Redesigning a nanobody against a blue copper protein, step by step

The target is a blue (type 1) copper domain-containing protein from Methanomicrobia, and the sequence may be one domain of it. Proteins of this family carry electrons using a bound copper ion. The binder is a nanobody, a single antibody domain that reaches its target mainly through three loops, CDR1, CDR2 and CDR3.

Target sequence: MVAITLTAEGMAFDTKEITVPAGSPVEMTFENRDTGVPHNFALYRDSSAAEKFFAGEVITGPKTVTYTFTAPSGKGRFFFRCDVHPKMMTGAFVTT

Starting binder sequence: EVQLQESGGGLVQAGGSLRLSCAASGRTSSINYMGWFRQAPGKEREFVAEIDWSDGSTYYADSVKGRFTISRDNAKNTVYLQMNSLKPEDTAVYYCAALTFYRGITMYWGQGTQVTVSS

Computed backbone of the complex, before any changes:
């Protein structure tokens, strides 16, 4: 189980890149610090969002939840975003 | 500095439809997103739908996807929630919300409108 944290504040994630071993089980602690604002974490193959690997429940800040998912099995560079605010809140999810 | 007034709530039978409206006034040029939340008795307020005020893109909670439609009227600074195929689980006070980026991030709320879905 790979344990990671991700924080949303000011309509931004606290990182632009997450790196984990390919195929690893991930436990993400997701903290939404934006009072009254809905956010989540969602993972896709690329920025088209056509192929979804995971989408976390939307939480309204301030709130912290745990998301559990399996990282993509292949080595590569994938796309994550907040589904509610996809233009402003994006990043890369890298598997090694 | 943003005031929100909801309307359109009421009592409806399961399977029925309702349309909620929310008019924004005040510093409306600072609005970046508008949306709907709901709160059932004894539960936390939960996200329902949001619309990006600049381009009209929408996002829905899974529980309402395919049944509810958020839309806007730019000329009236008004957001709508069309609620179809209503279920008793949809019973809640529905709140309009506006997200602004003026001097930081601020969420403004309406006073809420009751929606009751009878079986």
């Amino acid at each position: 189980m790979v344990a990671i944290t991700l924080t949303a504040e000011g309509m931004a994630f606290d990182t632009k890149e997450i790196t984990v071993p390919a195929g690893s089980p991930v436990e993400m602690t997701f903290e939404n610090r934006d009072t009254g604002v809905p956010h989540n974490f969602a993972l896709y193959r690329d920025s088209s969002a056509a192929e979804k690997f995971f989408a976390g429940e939307v939480i309204t800040g301030p709130k912290t939840v745990t998301y559990t998912f399996t990282a993509p099995s292949g080595k590569g560079r994938f796309f994550f975003r907040c589904d509610v605010h996809p233009k402003m809140m994006t990043g890369a999810f890298v598997t090694t | 500095e943003v005031q929100l007034q909801e309307s359109g709530g009421g009592l409806v039978q399961a399977g029925g439809s309702l349309r909620l409206s929310c008019a924004a006034s005040g510093r409306t040029s600072s609005i970046n997103y508008m949306g709907w939340f709901r709160q059932a008795p004894g539960k936390e307020r939960e996200f329902v739908a949001e619309i990006d005020w600049s381009d009209g893109s929408t996002y829905y909670a899974d529980s309402v996807k395919g049944r509810f439609t958020i839309s806007r009227d730019n000329a009236k600074n008004t957001v709508y929630l069309q609620m179809n195929s209503l279920k008793p689980e949809d019973t809640a006070v529905y709140y309009c919300a506006a997200l602004t980026f003026y001097r930081g991030i601020t969420m403004y709320w309406g006073q809420g409108t009751q929606v009751t879905v009878s079986s």

Residues are numbered sequentially along each chain as shown, not by an antibody scheme. All the structures here, and all the changes in binding, were computed; nothing was measured at the bench.

The site on the target combines strand residues G36, V37, P38, T60 and K63 with loop residues G10, M11, D34, T35, V58, D83, V84, H85, K87 and M88. Much of it is apolar, with positive charge at K63 and K87. In the starting model, the binder's CDR1 residue Y33 sat against the target's H85 and M88. From CDR2, Y59 covered V58, D83 and V84, E50 hydrogen-bonded to H85, S54 hydrogen-bonded to K87, and D52 and D55 formed salt bridges with K87. From CDR3, L99, F101, I105 and M107 covered G10, M11, G36, V37 and M88. The framework added F37, F47, E44 and W109, with E44 paired to K63.

Each step below edited the parent sequence, meaning the best design so far.

Step 1 tested Y59V, in CDR2. The Y59V variant should bind the target far less tightly than the parent sequence. Y59 had lain across the target's V58, D83 and V84, whereas V59 kept only V84. The likely reason is size: valine is much smaller than tyrosine and offers less surface to cover this patch. The parent sequence was unchanged.

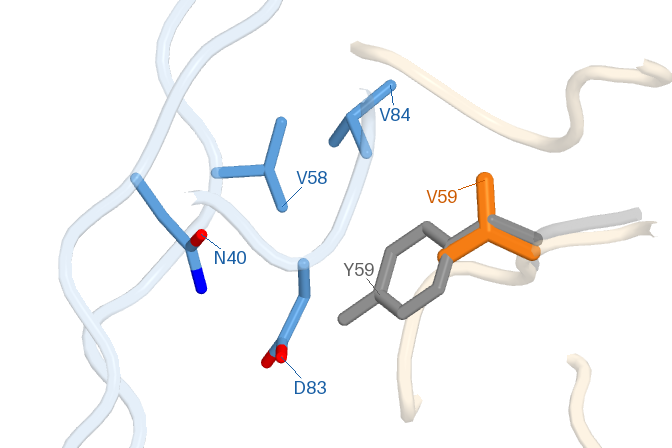
Close-up of Y59V, with the old side chain in gray, the new one in orange and the target's N40, V58, D83 and V84 in blue. Throughout, dashed lines are the polar contacts of just the one model drawn; the description keeps to bonds found in a majority of the models.

Step 2 combined Y33M in CDR1 with F101E and I105L in CDR3. Given these edits, the variant was expected to fall far short of the parent sequence in binding the target. Before, Y33 touched H85 and M88, F101 touched M11 and M88, and I105 touched G10 and M11. The variant had no reliable modelled placement, so its own contacts are unknown. Putting a negative charge at 101, beside two methionines, may have hurt, but the edits came together and the blame can't be divided. The parent sequence stayed in place.

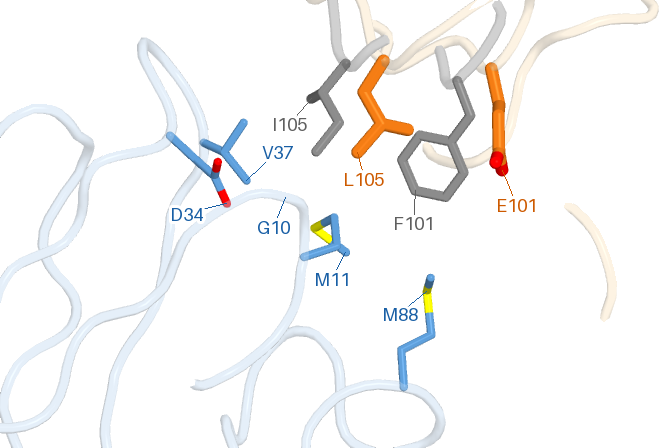
Close-up of I105L and F101E, the variant laid onto the earlier design's pose, with the target's G10, M11, D34, V37 and M88.

Step 3 tested M107R, in CDR3. The binder bearing M107R was predicted to engage the target more tightly than the parent sequence does. M107 had rested on the target's G36 and V37. R107 kept G36, gave up V37, and gained a hydrogen bond from its side chain to the backbone of G36. The framework's W109 also lost its contact with G36. The new hydrogen bond, which methionine's apolar side chain did not make, probably outweighed those losses. M107R was carried forward, making R107 part of the parent sequence.

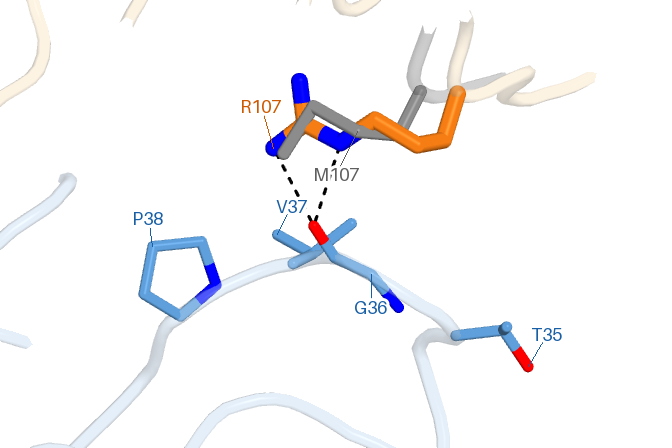
Close-up of M107R, with the target's T35, G36, V37 and P38.

Step 4 combined E50L and Y59H in CDR2 with I105V in CDR3. This triple variant should bind the target far less tightly than the parent sequence. E50 had touched V84 and hydrogen-bonded to H85, Y59 had covered V58, D83 and V84, and I105 had met G10 and M11. No trustworthy pose emerged for the variant. Leucine cannot replace glutamate's hydrogen bond to H85, which may be part of the problem, though nothing here separates the edits. The parent sequence was kept.

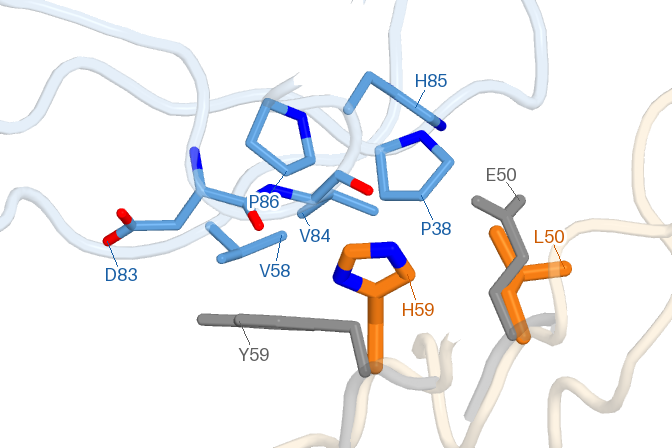
Close-up of Y59H and E50L, the variant laid onto the earlier design's pose, with the target's P38, V58, D83, V84, H85 and P86.

Step 5 combined Y33P in CDR1 with E50K and Y59N in CDR2. Given these edits, the variant was expected to fall far short of the parent sequence in binding the target. In the parent sequence, Y33 now reached M11 as well as H85 and M88, while E50 and Y59 held their earlier contacts. The replacements could not be placed with confidence. E50K reversed a charge and the other edits removed aromatic rings, so any of them could have contributed. None was carried forward.

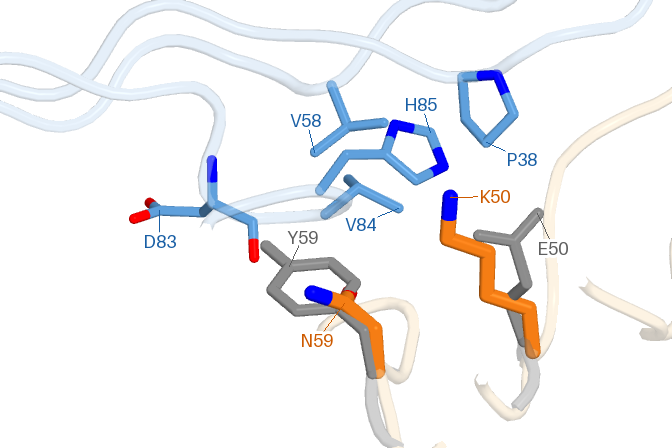
Close-up of E50K and Y59N, the variant laid onto the earlier design's pose, with the target's P38, V58, D83, V84 and H85.

Step 6 tested Y59S, in CDR2. The binder bearing Y59S was predicted to engage the target less tightly than the parent sequence does. S59 still touched V84, and its side chain hydrogen-bonded to the backbone of D83 and V84, but the contact with V58 was gone. It seems the new hydrogen bonds did not make up for the surface lost with the ring. The parent sequence kept Y59.

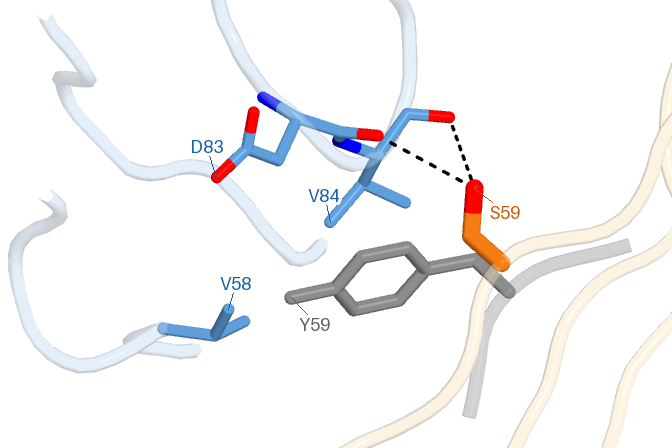
Close-up of Y59S, with the target's V58, D83 and V84.

Step 7 tested R107Y, in CDR3. The R107Y variant should bind the target far less tightly than the parent sequence. R107 had rested on G36 and hydrogen-bonded to its backbone. For Y107 the modelling gave no dependable position, so it is unclear which contacts survived. Tyrosine lacks arginine's positive charge and brings a rigid ring, and either difference might matter. The parent sequence kept R107.

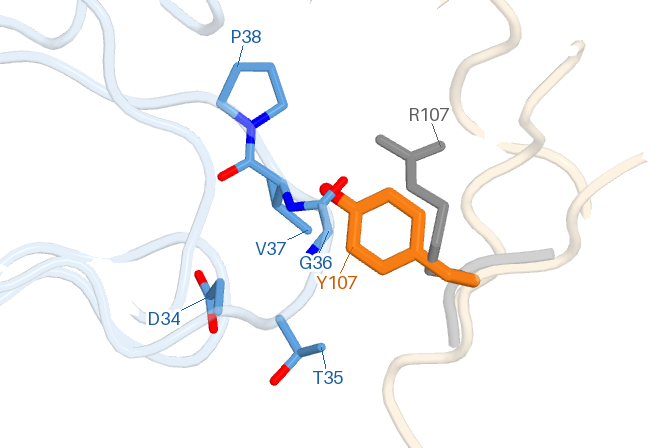
Close-up of R107Y, the variant laid onto the earlier design's pose, with the target's D34, T35, G36, V37 and P38.

Step 8 combined Y33M in CDR1 with E50D and Y59W in CDR2. Given these edits, the variant was expected to fall far short of the parent sequence in binding the target. The residues replaced had covered M11, H85 and M88 (Y33), V84 and H85 (E50), and V58, D83 and V84 (Y59). The new contacts could not be resolved. E50D kept the negative charge but shortened the side chain, which may have weakened its reach to H85; its share of the loss is unknown. The parent sequence stood.

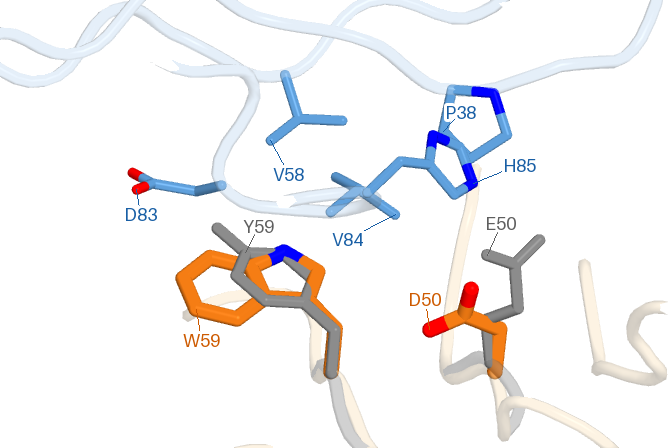
Close-up of Y59W and E50D, the variant laid onto the earlier design's pose, with the target's P38, V58, D83, V84 and H85.

Step 9 tested D55Y, in CDR2. The binder bearing D55Y was predicted to engage the target far less tightly than the parent sequence does. D55 had formed a salt bridge with the target's K87. Tyrosine carries no negative charge to pair with that lysine, which is the simplest explanation, although the pose of Y55 was itself uncertain. D55 remained in the parent sequence.

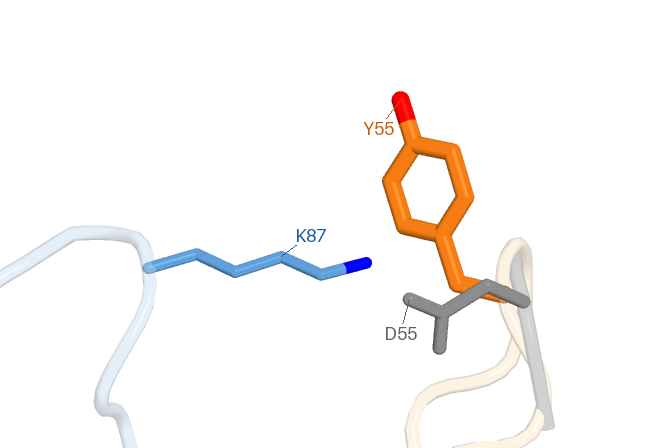
Close-up of D55Y, the variant laid onto the earlier design's pose, with the target's K87.

Step 10 tested Y59W, in CDR2, this time alone. The Y59W variant should bind the target less tightly than the parent sequence. W59 still touched D83 and V84 but lost V58. Tryptophan is aromatic and larger than tyrosine, so a bigger ring system was evidently no guarantee of better cover; its bulk may suit this spot poorly. The parent sequence kept Y59.

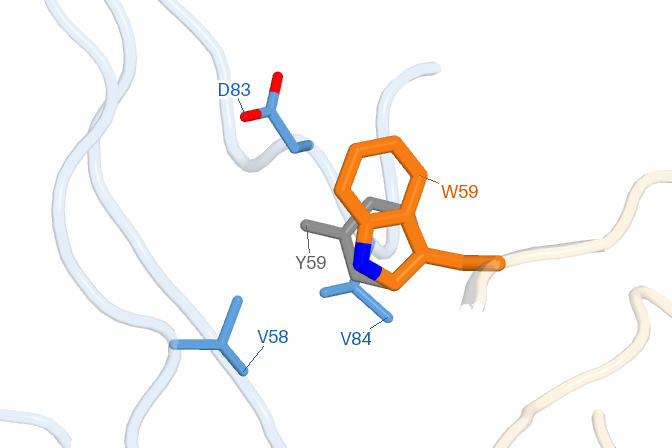
Close-up of Y59W, with the target's V58, D83 and V84.

Step 11 combined S29F and N32D in CDR1 with I105K in CDR3. Given these edits, the variant was expected to fall far short of the parent sequence in binding the target. S29 and N32 had made no lasting contact with the target, while I105 had rested on G10 and M11. The variant's pose was too uncertain to read. Lysine's charge may sit badly where isoleucine met M11, but the CDR1 edits cannot be excluded. None of the edits was kept.

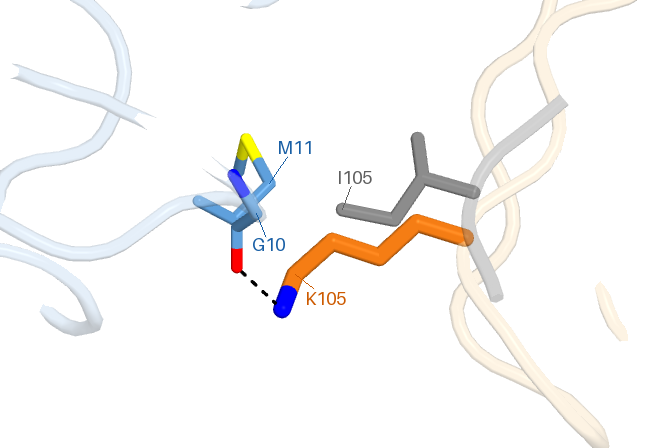
Close-up of I105K, with the target's G10 and M11.

Step 12 combined Y33K in CDR1 with F101N and I105V in CDR3. The binder bearing these edits was predicted to engage the target far less tightly than the parent sequence does. The original side chains had together covered G10, M11, H85 and M88. What replaced those contacts could not be determined. Lysine and asparagine are both polar where aromatic rings had been, a plausible cost beside M11 and M88, but not one that can be pinned on either edit. The parent sequence was retained.

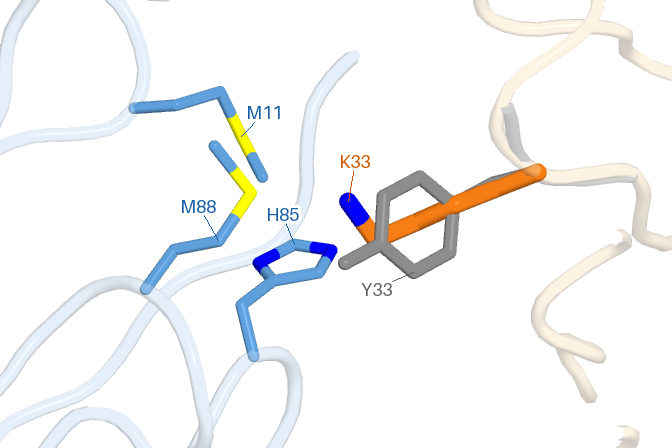
Close-up of Y33K, the variant laid onto the earlier design's pose, with the target's M11, H85 and M88.

Step 13 tested Y33W, in CDR1. The Y33W variant should bind the target far less tightly than the parent sequence. Y33 had touched M11, H85 and M88, and W33 had no reliable placement against them. Tryptophan is also aromatic, so keeping a ring was not enough. Its greater size may be the trouble, but the contacts do not settle it. Y33 stayed.

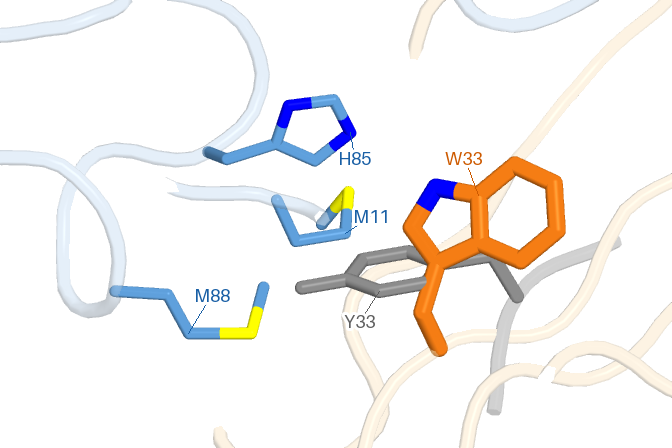
Close-up of Y33W, with the target's M11, H85 and M88.

Step 14 combined S54D in CDR2 with F101G and R107M in CDR3. Given these edits, the variant was expected to fall far short of the parent sequence in binding the target. F101 had touched M11 and M88, and G101 made no lasting contact. M107 still rested on G36 but lost the hydrogen bond to its backbone. Residue 54 had no steady contact before or after, and the framework's F37 lost T60. Glycine has no side chain to cover the methionines, which probably contributed, alongside the change at 107. The parent sequence was unchanged.

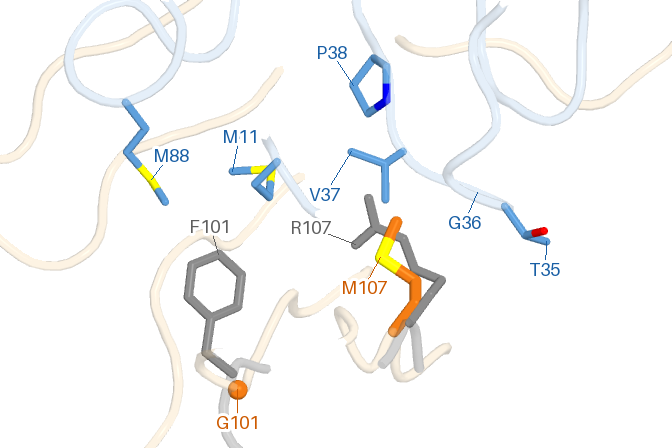
Close-up of R107M and F101G, with the target's M11, T35, G36, V37, P38 and M88.

Step 15 tested Y59H, in CDR2, on its own. The binder bearing Y59H was predicted to engage the target less tightly than the parent sequence does. H59 touched D83 and V84 and its side chain hydrogen-bonded to the backbone of D83, but V58 was left uncovered. Histidine's smaller, more polar ring probably suits the apolar V58 less well. Y59 stayed.

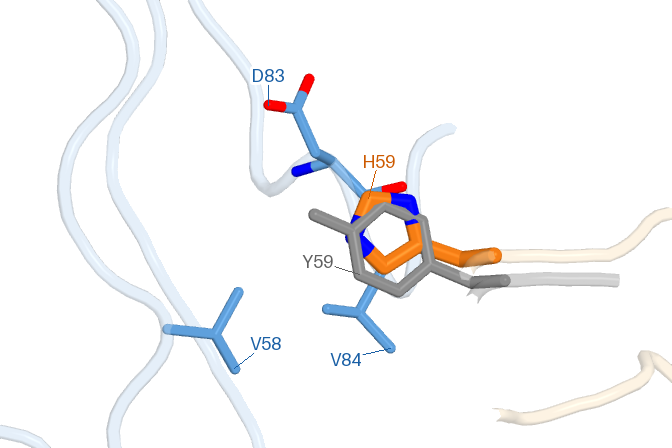
Close-up of Y59H, with the target's V58, D83 and V84.

Step 16 tested Y33I, in CDR1. The Y33I variant should bind the target far less tightly than the parent sequence. Y33 had rested firmly on M11, H85 and M88, while I33 made only marginal contact with them. Isoleucine is apolar but smaller and without a ring, so it probably covers too little of this surface. The parent sequence kept Y33.

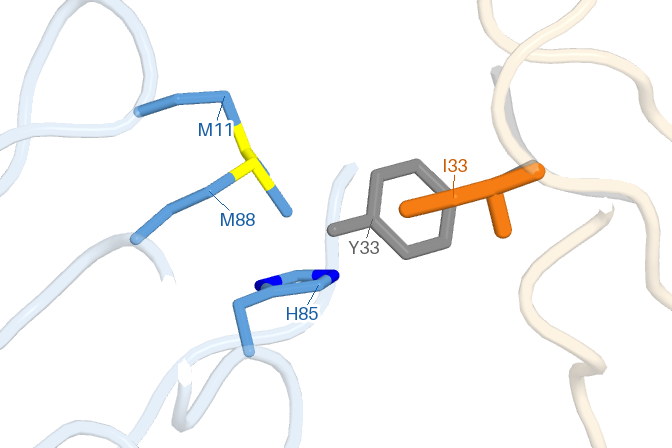
Close-up of Y33I, with the target's M11, H85 and M88.

Step 17 combined Y59F in CDR2 with I105L and R107K in CDR3. Given these edits, the variant was expected to surpass the parent sequence in binding the target. F59 kept Y59's contacts with V58, D83 and V84. L105 held G10 and M11 and added D34. K107 kept both the contact with G36 and the side-chain hydrogen bond to its backbone. The preserved contacts fit the result, but no variant isolated any one edit's contribution. All of these edits were carried forward into the parent sequence.

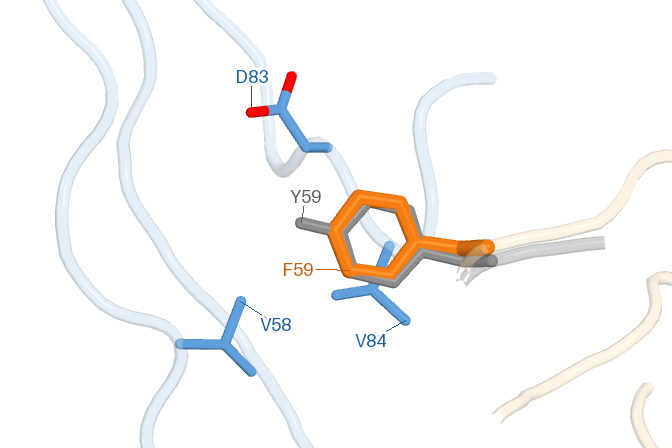
Close-up of Y59F, with the target's V58, D83 and V84.

Step 18 tested K107M, in CDR3. The binder bearing K107M was predicted to engage the target less tightly than the parent sequence does. M107 touched G36 and V37 but lost the hydrogen bond to the backbone of G36. Elsewhere, F47 gained V58 and L105 gained V37. The added apolar contact apparently did not repay the lost hydrogen bond. K107 stayed.

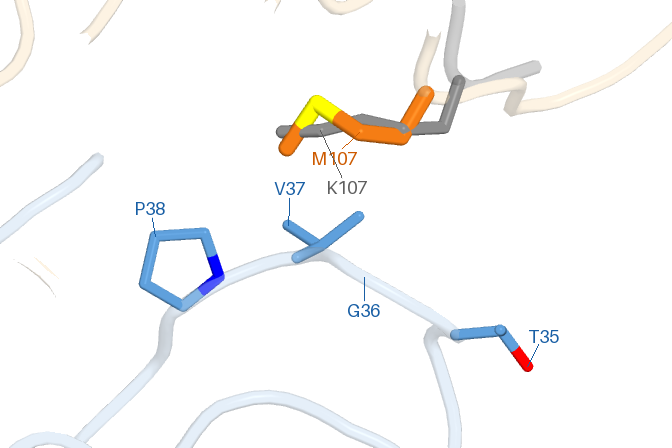
Close-up of K107M, with the target's T35, G36, V37 and P38.

Step 19 tested D52S, in CDR2. The D52S variant should bind the target less tightly than the parent sequence. D52 had formed a salt bridge with K87, and S52 made no lasting contact, although Y33 gained M88. Serine is uncharged, so the loss of that ion pair is the likely reason. D52 stayed.

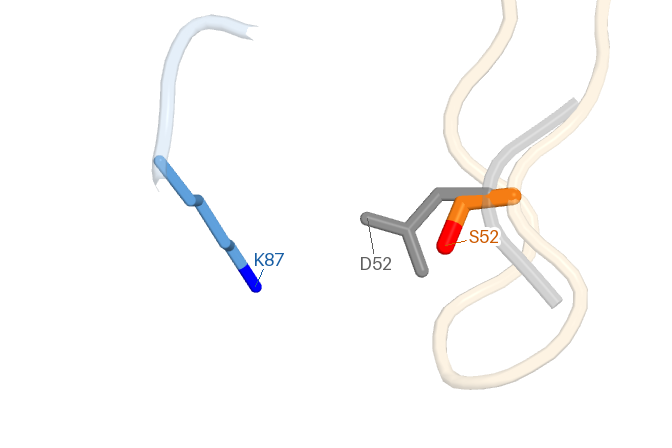
Close-up of D52S, with the target's K87.

The best design was therefore the one from step 17, which differs from the start by Y59F, I105L and M107K. It was predicted to bind more tightly than the starting design, with a confidently modelled interface. Whether it binds in reality is unknown.

Final binder sequence: EVQLQESGGGLVQAGGSLRLSCAASGRTSSINYMGWFRQAPGKEREFVAEIDWSDGSTFYADSVKGRFTISRDNAKNTVYLQMNSLKPEDTAVYYCAALTFYRGLTKYWGQGTQVTVSS

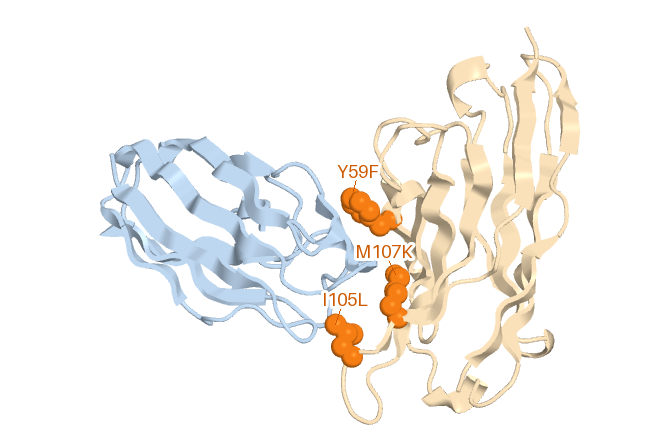
The whole final complex, with the target in pale blue, the binder in pale orange and the side chains that differ from the start as orange spheres.

What does this target want from a binder? At position 59, the predictions favor phenylalanine or tyrosine, which both cover V58, D83 and V84. Valine, serine, histidine and tryptophan each lost V58 and fared worse alone, so neither hydrogen bonds nor extra bulk were a substitute. At 33, they favor keeping tyrosine against M11, H85 and M88: tryptophan and isoleucine each failed badly alone, and methionine, proline and lysine appeared only in losing combinations.

At 107, the predictions favor a long, positively charged side chain, arginine or lysine, that hydrogen-bonds to the backbone of G36. Methionine and tyrosine were worse, and arginine and lysine were never compared in isolation. At 52 and 55, aspartate suits the positive charge of K87, and the uncharged replacements tried there are best avoided.

Other lessons are looser. Position 105 appears to want an apolar side chain against G10 and M11. Leucine belongs to the best design but also to a losing combination, while valine and lysine were seen only in losing ones. Keeping F101 near M88 and E50 near H85 looks prudent, since every variant that changed them did far worse, always with other edits present. F37, F47 and L99 also touch the target in the final model, but they were never varied, so their importance remains untested.